The target is a PIN domain-containing protein from Chloroflexota.

Target sequence: MMRIDVALEGVARLGVDSAPFIYYIEEHPTYLAHVAPVFLAADTAQIELVTSTITVSEVLIHPLRLGADHLRDEYLDLFLNSANLEIQSIDIDVAQRAAALRVAHNIRLPDALQIGAALHAGCTAFLTNDRQLSRVNDLRVLIVDDFDPV

Starting binder: NEEKIIYLKYMIKFLEEGYEYVEENGFDLSEIVNDEEAFDEVLEEIAEEDGDDEAYDLIEDFYEFLKNYGIYDEETLYYLYDYLKRQLEEAQ

Co-folded model of the target and the binder:
């Protein structure tokens, strides 16, 4: 099994689900080591990361409930200030893509919106840890757990 | 601060009841976060003890977090559990 940075060779734009951001920011005990190379590649301008505004909402609920201001601020700093991370809005094209993905693959609508946003932004790969999304073939779906940690 | 403490208590209780549910039924830890029926069983047990409608919203938000965070082994469970316990102690 290879590391994810090797699997990403030739990928210019990578769609990213909510889970990899949680692993990275909240230092997941298992998966931080799997995803760290992805965020390093973005920091060194080797790849552009794309996520949707849905990710922003999904990762902030828990910190807001905890009053974890430092954690909230870490997420917002990443989303607002990272040079090689794009936050794709959910517009009518993304919504149309999501509907088509739902019908074609029977994935849940929030997941379809995430992938639809990635497709709209020109991503050729999508990083998630949800194995149900492997049935999407509109782009290359990469499952975090399938790769070796650093 | 009071809302944070209540949320922490329900998160801890959900992890404790969820672990007991897994042990009692011989399930995988991931089944609580990935199986809506298992989730509903644990949630109902908590709600029967407390009878509080607010508990549903709090545990649902935590459940959505857990689905993304991923509880696939006991090391991850203990890491998160210890973190939440520490946060509760600091908040009280």

Every structure and every verdict on binding here comes from computation, not measurement.

We begin with D to N at position 82 of the binder, a helix 5 site with no steady hold on the target. The edit is predicted to be tolerated, with no real gain. The asparagine makes no lasting contact either, and we keep the starting design.

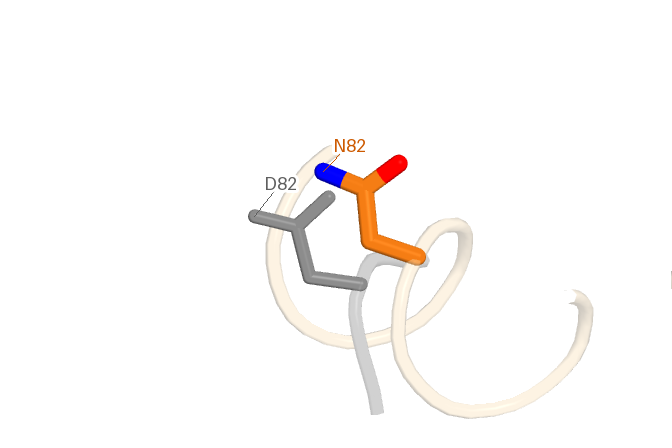
D to N at position 82, old side chain gray and new orange, with no target residue (blue elsewhere) near enough to draw. The close-ups each come from a single predicted structure, whose polar contacts are dashed; a bond that most other predictions lack is treated as absent in the text.

Next come K to E at position 4, E to K at 36, L to Y at 58 and Y to M at 72. The old residues meet target L66, R108, R65 and Y31, respectively. This mutant is predicted to bind far more weakly, and it cannot be placed reliably. Turning the salt bridge with R108 into a repulsion may contribute, but no edit is isolated.

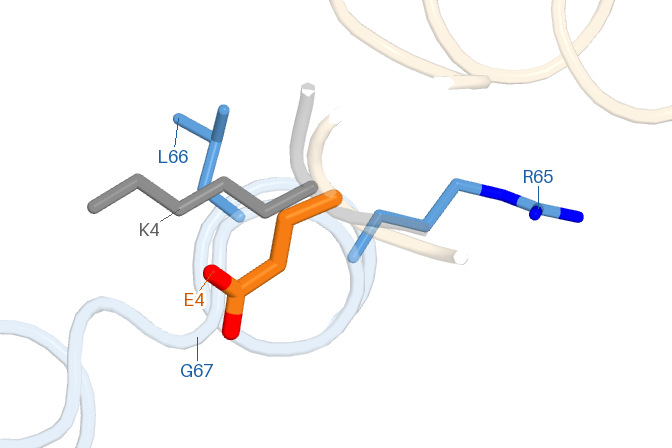
K to E at position 4, beside target R65, L66 and G67.

Now take Y to V at position 7, F to L at 62, K to L at 67 and G to S at 70. Binder Y7 and F62 touch target H62, K67 lies near target R108, and the G70 backbone hydrogen-bonds to target H28. The set is predicted to weaken binding greatly. No dependable pose emerges, perhaps because two rings around H62 disappear together.

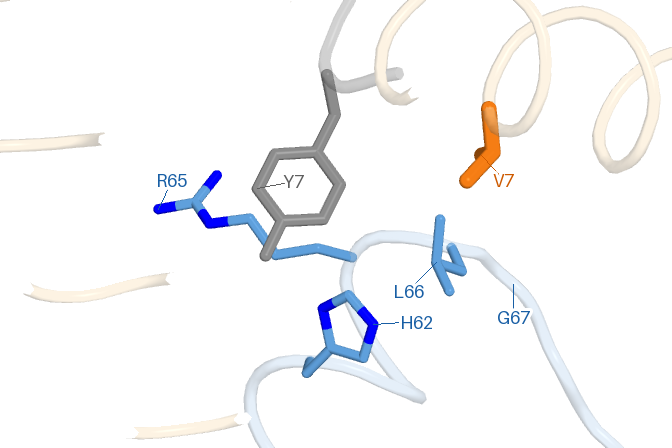
Y to V at position 7, overlaid on the earlier pose near target H62, R65 and L66.

What about Y to Q at position 69 alone? This tyrosine rests against target H28 and hydrogen-bonds to it through the backbone. The edit is predicted to be severely damaging, leaving the binder's placement uncertain. Glutamine could offer the same backbone bond, so the ring is probably what matters.

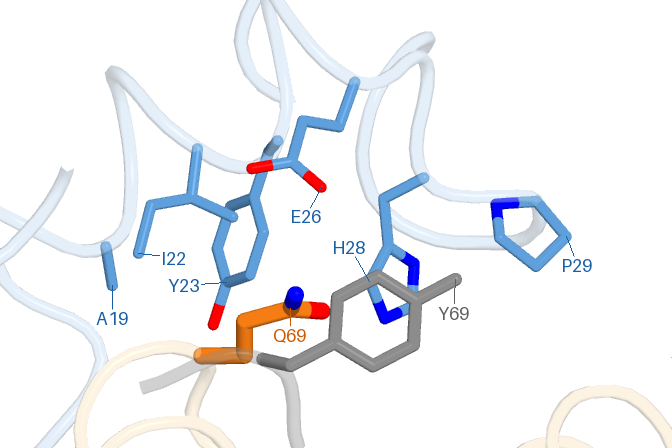
Y to Q at position 69, with target I22, H28 and P29.

Another single edit is F to D at position 62, where the ring leans on target H62. It is predicted to destabilize the complex sharply, and there is no trustworthy pose to inspect. Burying a charge in place of a hydrophobic ring is likely costly, for the interface or the binder's own fold.

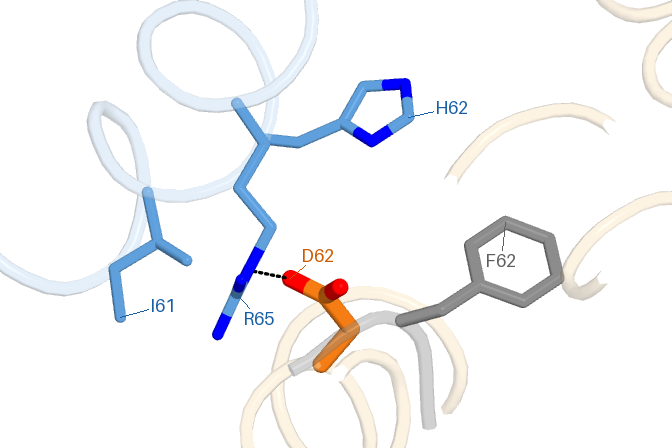
F to D at position 62, near target I61, H62 and R65.

The next mutant combines Y to R at position 7, M to F at 11, D to S at 57 and F to L at 62. Binder Y7, M11 and F62 surround target H62, while D57 grazes target R65. Binding is predicted to weaken drastically, with no convincing arrangement of the partners. Remodelling so much around one histidine could be responsible.

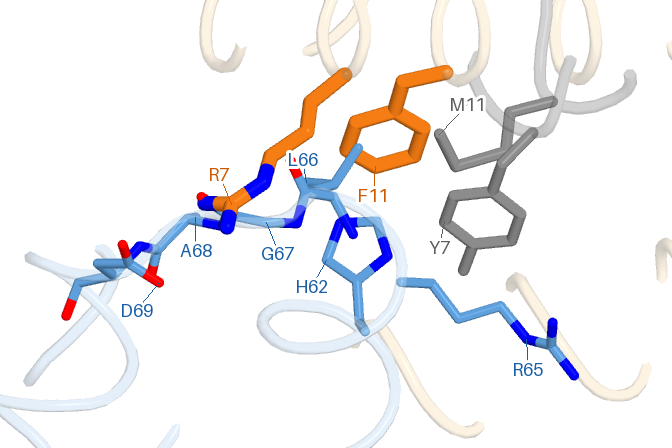
Y to R at position 7 and M to F at 11, overlaid on the earlier pose near target H62, R65 and L66.

Consider M to P at position 11, E to P at 36, F to Y at 65 and Y to F at 72. Binder M11 and F65 touch target H62, E36 pairs with target R108, and Y72 meets target Y31. These edits are predicted to be highly damaging, and the pose is unresolved. Both prolines fall within helices, which they may disrupt.

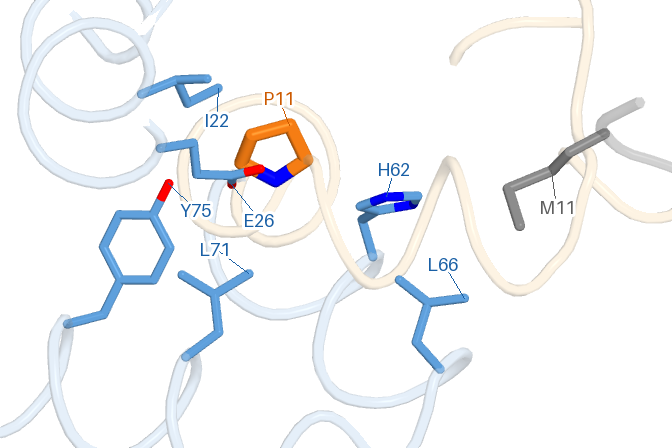
M to P at position 11, overlaid on the earlier pose near target E26, H62 and L66.

We turn to Y to R at position 63, a helix 4 residue without a steady target partner. This mutant is predicted to bind more tightly and becomes the best design so far. The arginine finds no partner either, and binder D61 stops packing against target R65 while keeping their salt bridge. These contacts do not explain the gain.

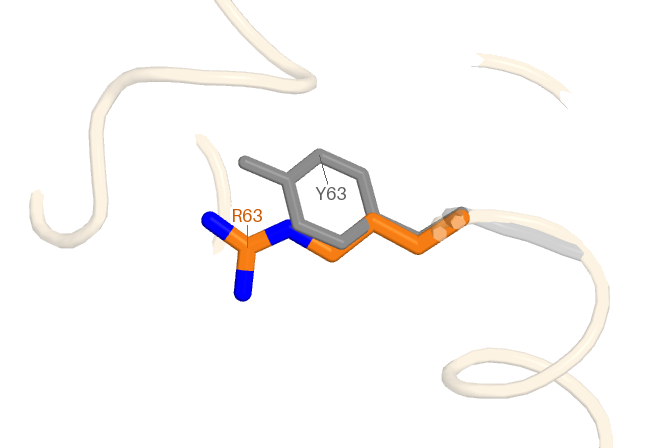
Y to R at position 63, with no target residue close enough to draw.

On that background come D to W at position 61, F to I at 62, Y to Q at 72 and Y to F at 83. Binder D61 meets target I61 and R65, F62 meets target H62, Y72 meets target Y31, and Y83 has no regular contact. The combination is predicted to weaken binding substantially. The binder shifts and its F83 reaches target L66, but the salt bridge to R65 and position 62's contact with H62 vanish, which may account for some of the loss.

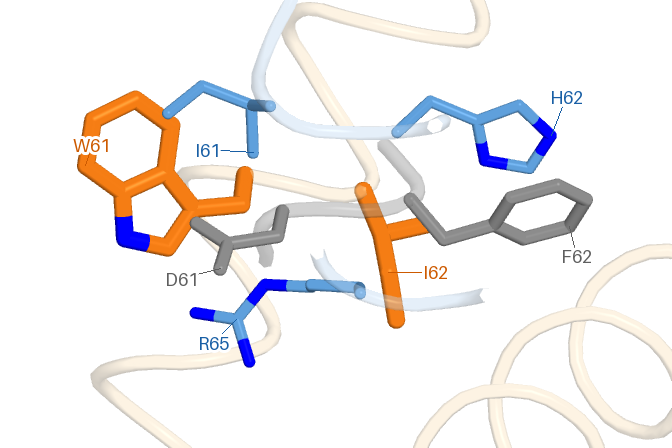
D to W at position 61 and F to I at 62, with target I61, H62 and R65.

Next is E to D at position 36, which in the best design so far has no steady target contact. Binding is predicted to stay about the same. The shorter acid is equally unengaged, and the edit is set aside.

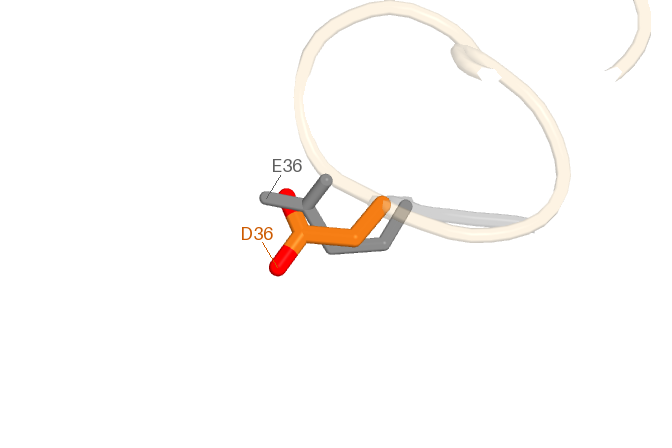
E to D at position 36, with no target residue in drawing range.

Now pair E to D at position 36 with L to Y at 77, in helix 5. Neither old residue holds on to the target. The pair is predicted to be advantageous, and both edits are carried forward. Since the aspartate alone changes little, the tyrosine is the likelier cause. Neither new residue makes a lasting target contact, so the effect may be indirect.

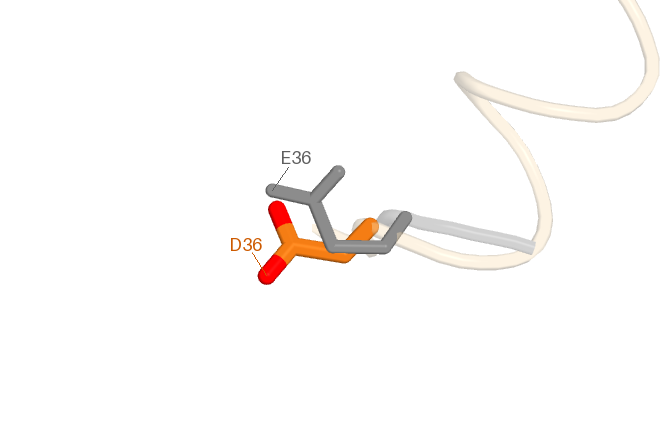
E to D at position 36 in the double mutant, with no target residue near enough to show.

Then we have K to N at position 4 and F to L at 65. The lysine lies against target L66, and the phenylalanine spans target E26 and H62. This mutant is predicted to bind much more weakly. Binder N4 adds a hydrogen bond to the L66 backbone, but L65 misses target E26 and binder F62 loses H62. In this pose, the lost packing may outweigh the new bond.

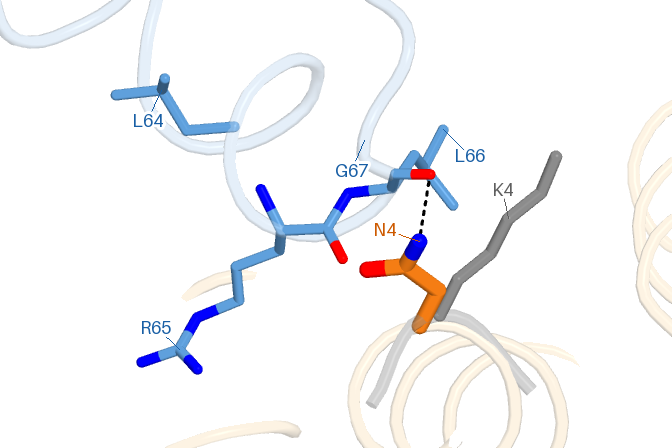
K to N at position 4, beside target R65, L66 and G67.

F to T at position 65 replaces that same ring on target E26 and H62, with no other edit. It is predicted to destabilize the complex markedly. Threonine keeps only H62, while binder M11 loses target L66 and binder T76 moves from target P29 to H28. A small polar side chain seems to fill this space poorly.

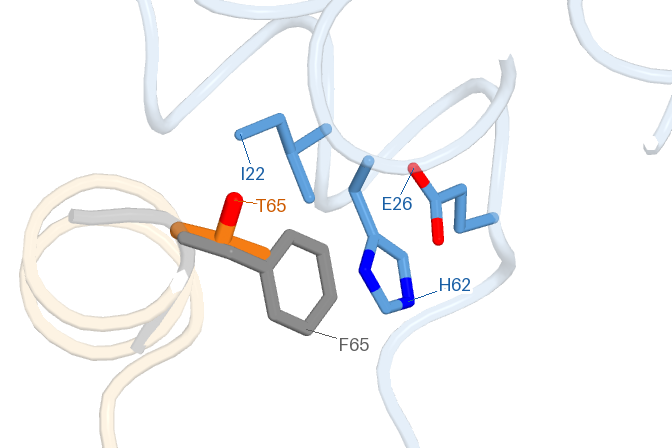
F to T at position 65, with target I22, E26 and H62.

Take L to F at position 29, E to L at 64, L to F at 80 and Q to E at 92. None of the old residues steadily engages the target. Together the edits are predicted to strengthen binding, so all join the best design so far. Only L64 gains a contact, against target E58, while binder M11 and F62 let go of target L66 and H62, respectively. Removing an acid near E58 plausibly helps, though the other edits may share the credit.

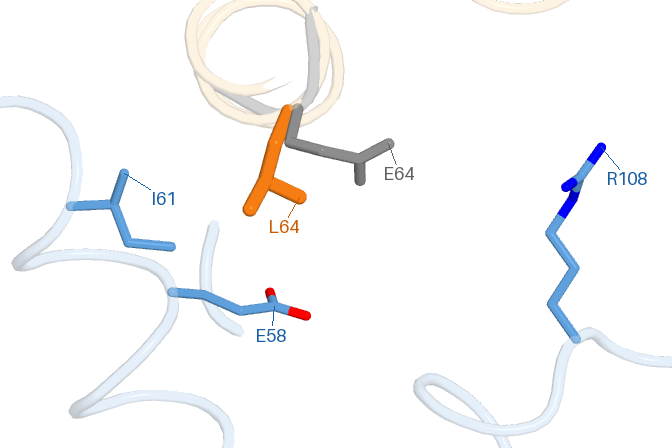
E to L at position 64, near target E58, I61 and R108.

Another mutant carries K to M at position 4, D to I at 57, N to E at 68 and Y to T at 69. On the target, the lysine touches L66, the aspartate brushes R65, the asparagine meets A19 and I22, and the tyrosine meets I22 and H28. The set is predicted to be very damaging. Binder E68 gains hydrogen bonds to target A19 and Y23 but sits near the target's acidic E58. Binder T69 keeps only its backbone bond, and neighbouring contacts with target H28 and P29 disappear. Repulsion and lost packing could both contribute.

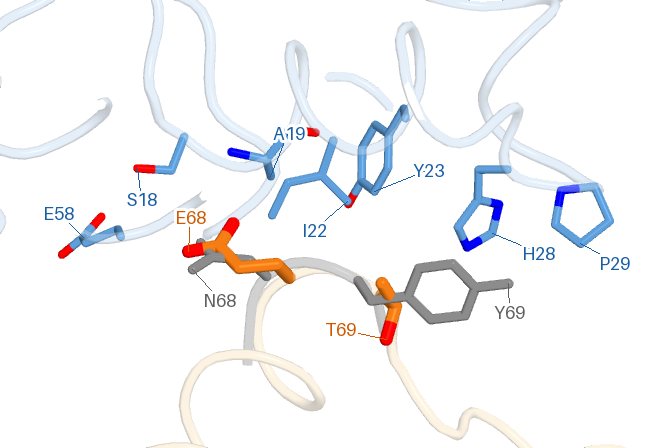
N to E at position 68 and Y to T at 69, with target A19, I22, H28 and E58.

Now consider K to D at position 4, L to F at 58, F to L at 65 and Y to R at 72. In that order, the old residues touch target L66, R65, E26 with H62, and Y31. The edits are predicted to be tolerated, but bring no clear gain and are not kept. The binder repositions, and its R72 hydrogen-bonds to target Y31 and forms a salt bridge with target D145. Binder E3 also reaches target A68, D69 and H70. These additions may offset contacts lost at binder positions 4, 7, 8, 58 and 65.

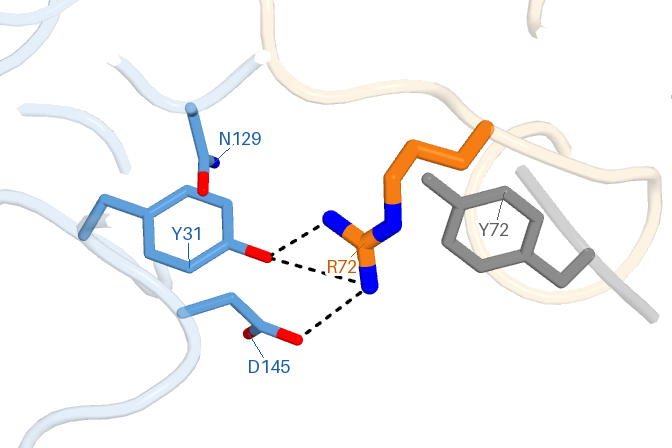
Y to R at position 72, with the old binder overlaid on the new pose near target Y31, N129 and D145.

The best design overall carries F29, D36, R63, L64, Y77, F80 and E92. It has a confidently modelled interface and is predicted to bind far more tightly than the start.

Final binder: NEEKIIYLKYMIKFLEEGYEYVEENGFDFSEIVNDDEAFDEVLEEIAEEDGDDEAYDLIEDFRLFLKNYGIYDEETYYYFYDYLKRQLEEAE

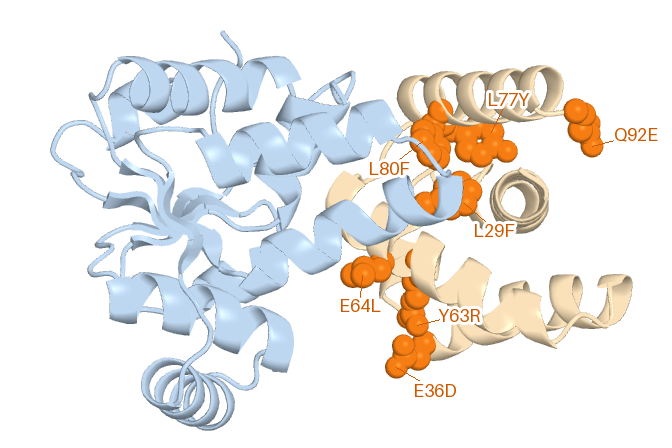
The final complex, target pale blue and binder pale orange, with side chains that differ from the start as orange spheres.

So what does this target want? The predictions favor aromatic and hydrophobic packing around target H62, R65 and L66, supplied by binder Y7, L8, M11, L58 and F65, with an acid at 61 to pair with R65. They favor a ring at binder position 69 against target I22 and H28, backbone bonds from 69 and 70 to H28, and binder T76 and Y79 against target P29. Uncharged residues at 64 and 68 appear to suit the surroundings of target E58, though that evidence comes from combined edits.

The predictions argue against an acid at 62, polar replacements for the rings at 65 and 69 and, less certainly, prolines within helices. They favor keeping the established contacts and exploring beside and behind them, since every predicted gain here comes from positions that had no steady target contact just before the edit.